# Tuning a minibinder against an actinomycete protein

The target is the mycothiol-dependent maleylpyruvate isomerase metal-binding domain-containing protein from Actinomycetes.

Target sequence: MDSSDVREATTELLRVLGPHTDRDWAAVPAGSLEWSCRTTATHIAHDLLAYAGQVAARPDTAYLPFDLTVRPSATPADILRVVTAAAGLLATALDASPADARAWHWGPCDPTGFAAMGTAEILLHTHDITQGLAVEWPPPGPLCERVLARLFPDAPDGDPAAVLLWCTGRGDLDGRERRTSWVWQAALTE

Starting 65-residue binder: MSENQRKELEASELGKRLVREGKADDPDNLSQLLVTEEDAEIAKELGLEVDDETMIAYIPAPLLH

The two are predicted to dock like this:
Amino acid sequence: MDSSDVREATTELLRVLGPHTDRDWAAVPAGSLEWSCRTTATHIAHDLLAYAGQVAARPDTAYLPFDLTVRPSATPADILRVVTAAAGLLATALDASPADARAWHWGPCDPTGFAAMGTAEILLHTHDITQGLAVEWPPPGPLCERVLARLFPDAPDGDPAAVLLWCTGRGDLDGRERRTSWVWQAALTE
Amino acid sequence: MSENQRKELEASELGKRLVREGKADDPDNLSQLLVTEEDAEIAKELGLEVDDETMIAYIPAPLLH
């Protein structure tokens, strides 16, 4: 996975959520999250910028000590522009990163891991927001499959979108109950 | 924070509360959570930064799912 996956996921987010930015995202929970759709969209941007910081600075012991917040006046459309900016920064940092670069994510993580995590955050939280807004959107199978291959090597076979949602505690899968605790494998094992 | 500290945090009652029920001082900043004095001591043991004046624990955004 690389910057092209992050860009593809961002384009899909804008296509799906862009038509709904005139709604009250602060009043509606994002799917099963206790976060509003507004807070969830801000969190996408925060994660993407945190990953961009890791790839750019390559810290070896921690995440960089900063947070992303939006102003109280920020509309849903403003927040989607912040998401687009944070995604673009991650994608640019990935383009500049050699394949042997390592940065901290509870262990050494490579550019493919940060690309996969960035793509996953976009897909999963876009799903959460679409559930809250009652917008029908199946996450794109090819992107879900690439995320699963990098972050969930032990994932069961099945429809990639359904499998990814199950792996991340967002749905049942073929007689498997919804997970209540999960973690992806982004850091490399040595 | 070490990987062992992360695993301990995620398995703990504090970590489960932070992931699902964390009370942000700003609802748009989930990485700055208000904690009790007891939880502040546990958070520090798990490798989180806590400001003792404000009782804010600083959570890396990538820990929030």

Every structure here is modelled, and every effect on binding is a prediction rather than a measurement.

## Round 1

The binder's loop residue Leu30 rests against target Trp35 and Thr39, and its loop residue Leu63 against target Trp106. Do p.Leu30Ile and p.Leu63Glu improve binding, or are they a liability?

They are a large predicted liability, so the starting design remains the parent. The variant has no reliable placement on the target. Putting a carboxylate where leucine meets an aromatic ring may be costly, though either mutation could be responsible.

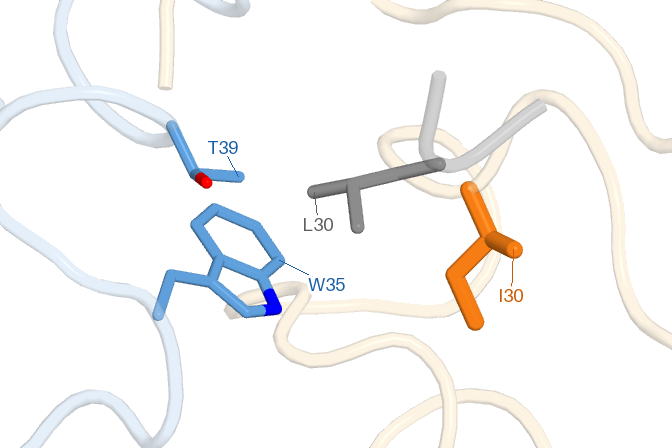
The p.Leu30Ile site on the parent's pose, with the old side chain gray, the new one orange, and target Trp35 and Thr39 blue. Here and below, any dashes link polar atoms that lie close in one sampled model; only those that persist from model to model count as bonds in the text.

## Round 2

Arg6, in the binder's first helix, touches target Trp106, while Gln32, in its first strand, hydrogen-bonds to target Asp67. Is the binder worse than the parent after p.Arg6Lys and p.Gln32Pro?

Yes, it is predicted to bind far worse, and the parent stays. Its position is uncertain. Lysine preserves the charge, but proline removes the hydrogen-bonding amide and may distort the strand.

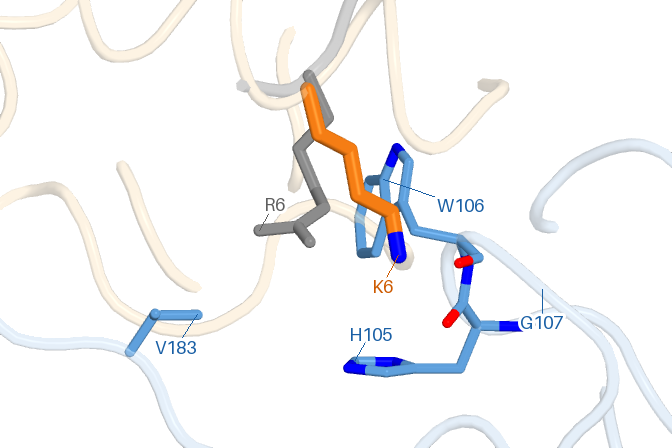
The p.Arg6Lys site on the parent's pose, near target His105, Trp106 and Val183.

## Round 3

In the binder's loops, Asn29 lies against target Thr69 and Leu63 against target Trp106. Would you expect p.Asn29Leu and p.Leu63Ile to loosen the binder's hold?

Yes, the modelled hold loosens sharply, and both are dropped. No dependable complex emerges. Losing a polar amide could matter, as could isoleucine's branching close to the backbone.

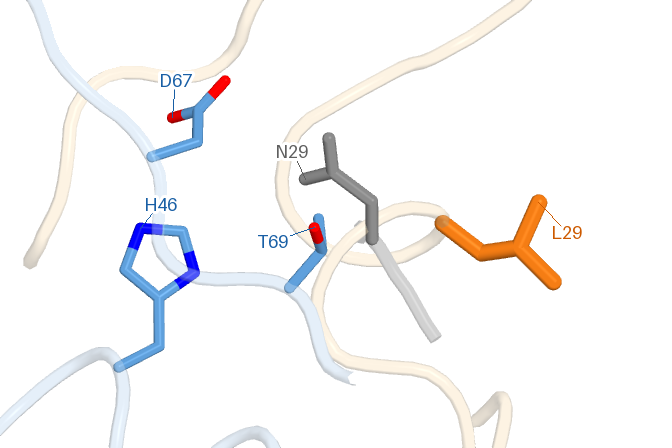
The p.Asn29Leu site on the parent's pose, with target His46, Asp67 and Thr69.

## Round 4

Binder loop residue Asp28 forms a salt bridge with target Arg38, hydrogen-bonds to Thr39 and touches Val70. Binder Leu30 meets target Trp35 and Thr39. Could p.Asp28Tyr and p.Leu30Ile boost affinity?

No, predicted affinity falls steeply, and the parent stands. The new contacts cannot be read with confidence. Tyrosine cannot keep the salt bridge, a plausible cost, but p.Leu30Ile also features in the round 1 loss.

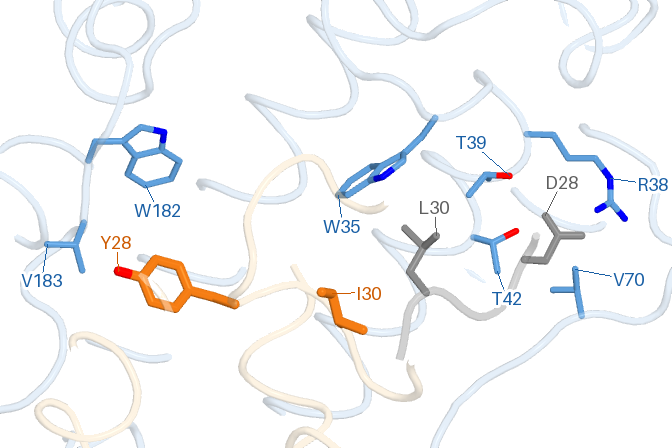
Mutations p.Asp28Tyr and p.Leu30Ile on the parent's pose, near target Trp35, Arg38, Thr39 and Val70.

## Round 5

Binder Asn29 contacts target Thr69, and Pro60, in the binder's C-terminal loop, leans on target Trp106. Are p.Asn29His and p.Pro60Tyr bad news for binding?

Yes, computed binding suffers badly, and neither is kept. The variant finds no convincing fit. Larger side chains may crowd the interface, and losing proline's ring may slacken the loop.

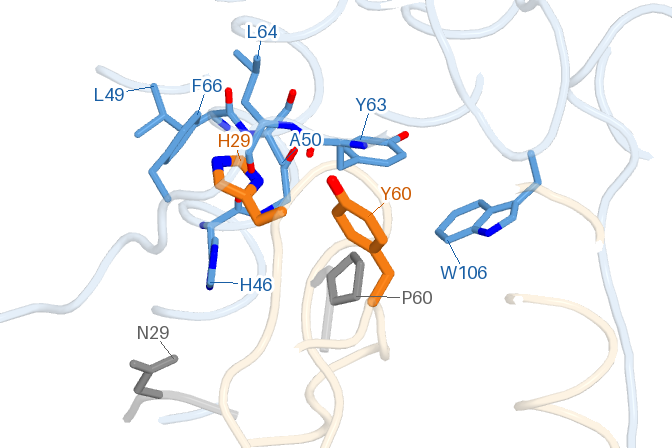
Mutations p.Asn29His and p.Pro60Tyr on the parent's pose, near target His46, Tyr63, Asp67 and Trp106.

## Round 6

The parent still sets Asn29 against target Thr69 and Pro60 against target Trp106. Do p.Asn29Tyr and p.Pro60Gln make a better or a worse binder?

A far worse one is predicted, so the parent is unchanged. Again the placement is unresolved. Neither tyrosine nor glutamine restrains the backbone as proline does, but both arrive with a change at position 29, so the cause stays open.

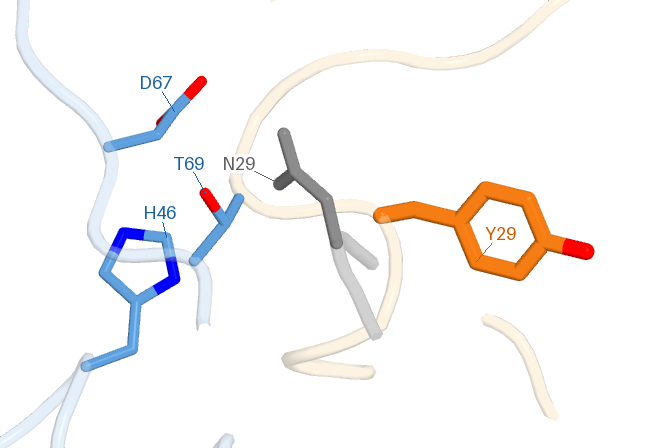
The p.Asn29Tyr site on the parent's pose, with target His46, Asp67 and Thr69.

## Round 7

In the binder's first helix, Glu8 has no lasting target contact and Arg20 only grazes target Glu34. Do p.Glu8Ser and p.Arg20Glu improve binding, or are they a liability?

They greatly improve predicted binding, and this variant becomes the parent. Ser8 touches target Trp106, and Glu20 lies against target Glu34 despite their like charges. Binder Asn4 gains contact with target Trp106 as binder Met1 and Arg6 lose it. The binder's Leu9 also reaches target Trp182, and its Glu13 hydrogen-bonds to target Ser181. A reseated helix may explain the gain, though neither mutation can be credited alone.

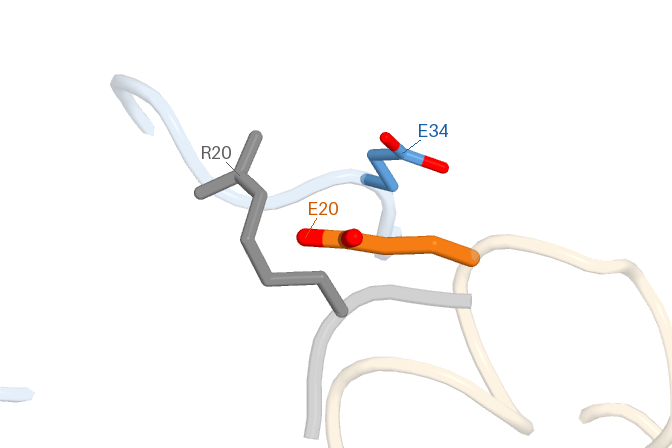
The p.Arg20Glu site beside target Glu34, with the earlier binder laid onto the variant's pose.

## Round 8

Binder Ser8 touches target Trp106, and binder Pro60 now meets target Tyr63 and Trp106. Is the binder worse than the parent after p.Ser8Asn and p.Pro60Val?

Yes, its computed binding is far worse, and both are discarded. Asn8 hydrogen-bonds to target Trp106 and reaches Val183, while Val60 trades target Trp106 for target Leu64. The binder shifts: its Leu48 meets target Trp106, but its Ala61 loses target His43 and His46, and its Pro62 loses target Ala50. Disturbing the terminal loop probably outweighs the added contacts.

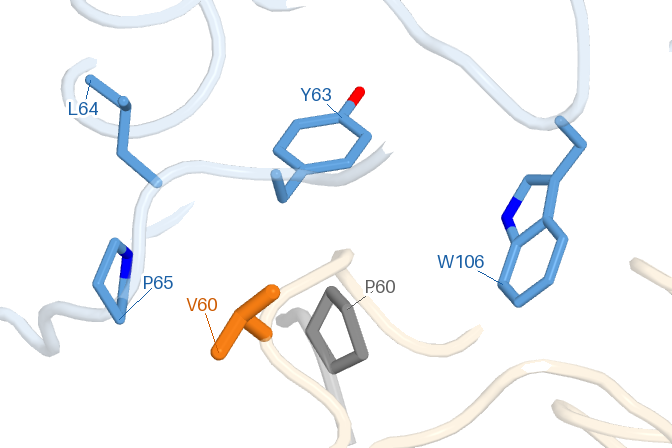
The p.Pro60Val site with target Tyr63, Leu64, Pro65 and Trp106.

## Round 9

Binder Glu20 sits by the like-charged target Glu34, and binder Leu63 rests on target Trp106. Would you expect p.Glu20Leu and p.Leu63Lys to loosen the hold?

Yes, the predicted hold is much looser, and the parent stays. No trustworthy arrangement emerges. Removing the like-charge pair does not rescue this variant, perhaps because position 63 needs leucine's particular nonpolar shape.

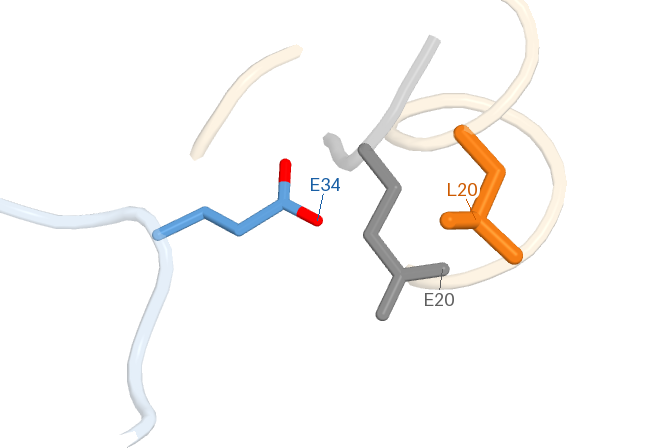
The p.Glu20Leu site on the parent's pose, beside target Glu34.

## Round 10

Binder Asp28 pairs with target Arg38. The binder's last residue, His65, touches target Trp182 and Trp184 and makes a backbone hydrogen bond to Arg170. Could p.Asp28Glu and p.His65Asn boost affinity?

No, predicted binding stays about level, and the parent is retained. Glu28 keeps the salt bridge, and Asn65 keeps target Arg170 and Trp182 but not Trp184. Binder Pro27 loses its backbone bond to target Thr39. The surviving interactions apparently suffice.

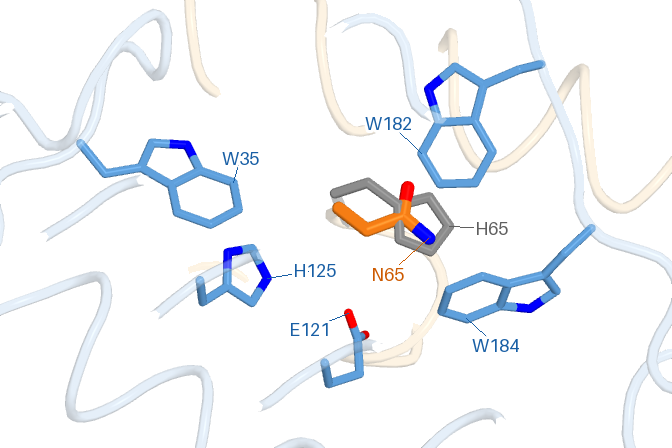
The p.His65Asn site with target Trp35, Glu121, His125, Trp182 and Trp184.

## Round 11

Binder Glu20 adjoins target Glu34, while binder His65 engages target Arg170, Trp182 and Trp184. Are p.Glu20Gln and p.His65Trp bad news for binding?

Yes, modelled binding drops heavily, and neither is carried forward. The new contacts are uncertain. Glutamine is close to glutamate in size, so tryptophan's bulk is a reasonable but unproven suspect.

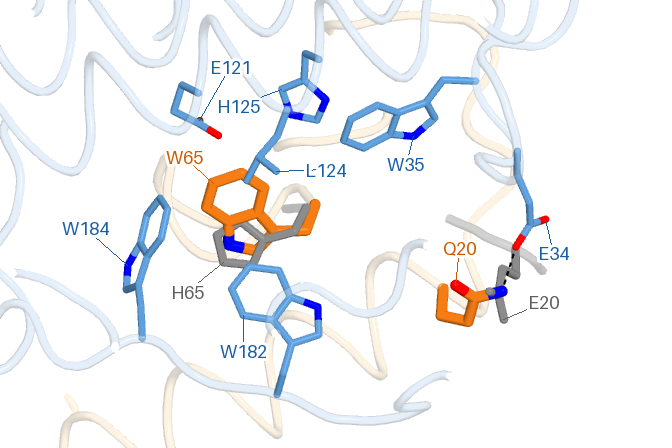
Mutations p.His65Trp and p.Glu20Gln with target Glu34, Trp35, Glu121, Trp182 and Trp184.

## Round 12

In the binder's tail, Leu63 meets target Trp106, and His65 meets target Arg170, Trp182 and Trp184. Do p.Leu63Ile and p.His65Leu make a better or a worse binder?

The prediction is a much worse binder, so the parent remains. The variant settles into no clear position. Both new side chains are hydrophobic, suggesting that the tail also needs a particular shape or polarity.

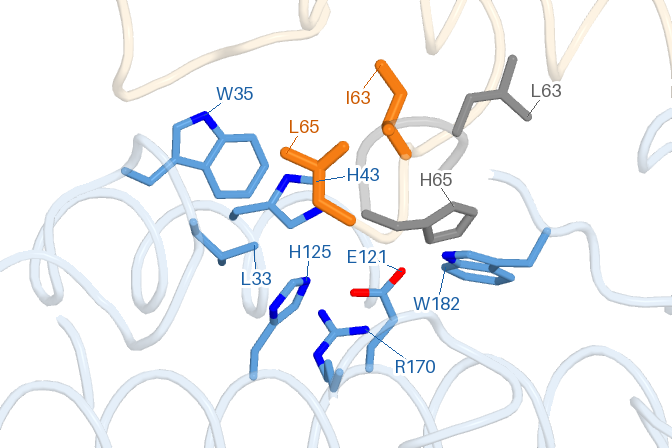
Mutations p.His65Leu and p.Leu63Ile with target Trp35, His43, Arg170 and Trp182.

## Round 13

In the binder's first helix, Ser8 touches target Trp106, while Gly15 has no consistent target partner. Do p.Ser8Tyr and p.Gly15Ala improve binding, or are they a liability?

They improve predicted binding, and both enter the new parent. Tyr8 hydrogen-bonds to target His105 and Trp184 and nestles against these, Trp106 and Val183. Binder Ala61 loses its backbone bond to target His43. Tyrosine's ring and hydroxyl may suit this aromatic patch. Ala15 gains no target contact, but alanine favors helices more than glycine does and could steady the fold.

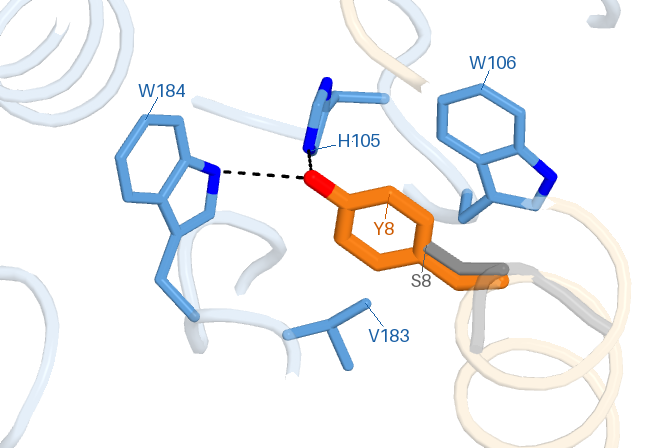
The p.Ser8Tyr site with target His105, Trp106, Val183 and Trp184.

## Round 14

Neither Glu45, in the binder's second helix, nor its loop residue Glu53 regularly touches the target. Is the binder worse than the parent after p.Glu45Lys and p.Glu53Lys?

No, it is expected to bind about the same, and the parent is kept. Neither lysine finds a steady partner, which probably explains why reversing these charges matters so little.

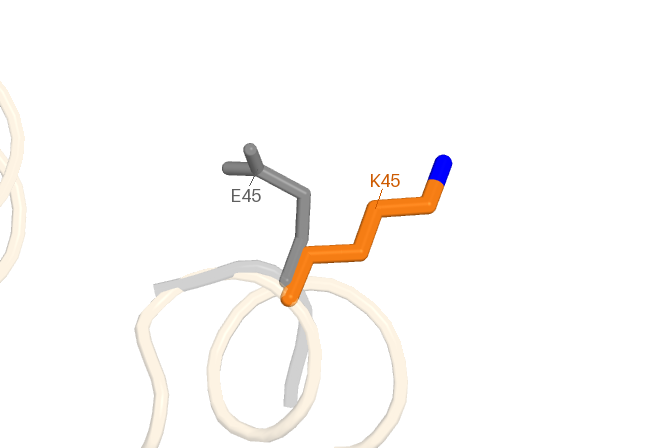
The p.Glu45Lys site, with no target residue close enough to draw.

## Round 15

Binder Tyr8 contacts target His105, Trp106, Val183 and Trp184, and binder Glu20 touches target Glu34. Would you expect p.Tyr8Glu and p.Glu20Arg to loosen the hold?

No, the predicted hold is about unchanged, and the parent stays. Glu8 keeps the hydrogen bonds to target His105 and Trp184, and Arg20 touches target Glu34. Binder His65 gains a hydrogen bond to target Glu121, while binder Glu13 loses its bond to target Ser181.

These mutations restore two starting residues, leaving p.Gly15Ala as the only difference from the starting design. Since this variant matches a much improved parent, Ala15 appears valuable in itself, perhaps by stabilizing the helix.

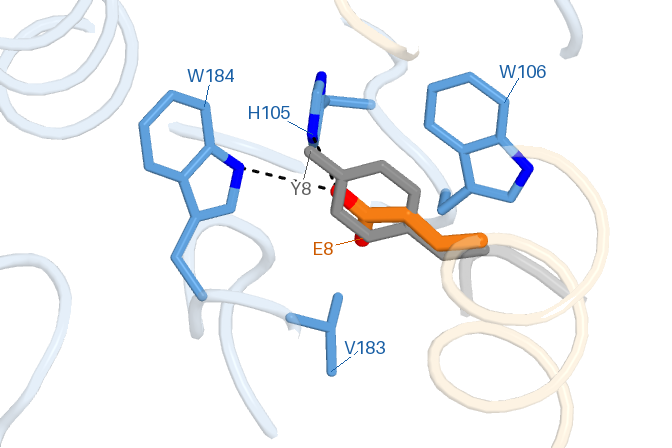
The p.Tyr8Glu site with target His105, Trp106, Val183 and Trp184.

## Round 16

Val19, in the binder's first helix, rests on target Trp35, and binder Pro60 on target Tyr63 and Trp106. Could p.Val19Ser and p.Pro60Val boost affinity?

No, they greatly reduce predicted binding, and both are dropped. Ser19 hydrogen-bonds to target Trp35, Val60 retains only target Tyr63, and binder Asn29 loses its hydrogen bond and packing with target Asp67. Lost nonpolar contact at position 19 may contribute, though every replacement of Pro60 accompanies a large loss.

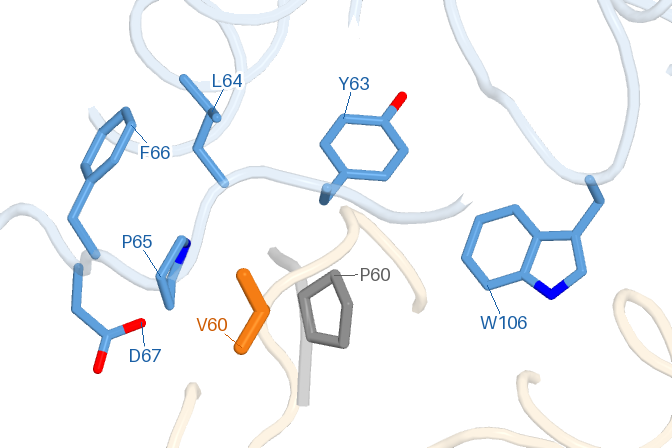
The p.Pro60Val site with target Tyr63, Leu64, Asp67 and Trp106.

## What the target wants

The best design is the round 13 variant, carrying p.Glu8Tyr, p.Gly15Ala and p.Arg20Glu relative to the start. It is predicted to bind far better than the starting design, with a confidently modelled interface.

Final sequence: MSENQRKYLEASELAKRLVEEGKADDPDNLSQLLVTEEDAEIAKELGLEVDDETMIAYIPAPLLH

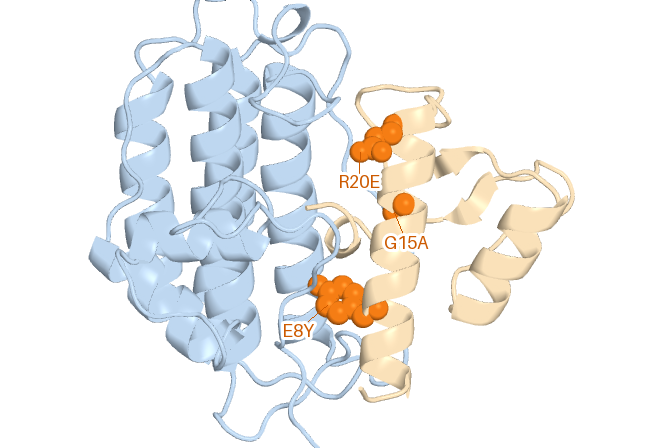
The whole final complex, with the target pale blue, the binder pale orange and side chains that differ from the start as orange spheres.

The predictions favor a first helix with alanine at position 15, lying along the target's tryptophans: binder Asn4 on Trp106, Leu9 on Trp182 and Val19 on Trp35. Position 8 suits a side chain that can hydrogen-bond to target His105 and Trp184, as tyrosine and glutamate do. Position 20 shows no clear charge preference.

In the binder's middle, they favor an acid at position 28 for target Arg38, the amides Asn29 and Gln32 for target Asp67, and Leu30 for target Trp35 and Thr39. In its tail, they favor Pro60 and Leu63 against target Trp106, and histidine or asparagine at position 65. Binder Ala61, Pro62 and Leu64, never varied, add contacts with target residues including His46, Tyr51 and His43.

The predictions discourage replacing binder Asn29, Leu30, Pro60 or Leu63, even with isoleucine for leucine. They also disfavor variants with serine at 19, tyrosine at 28, proline at 32, or tryptophan or leucine at 65. Each warning comes from paired mutations, so the individual costs remain uncertain.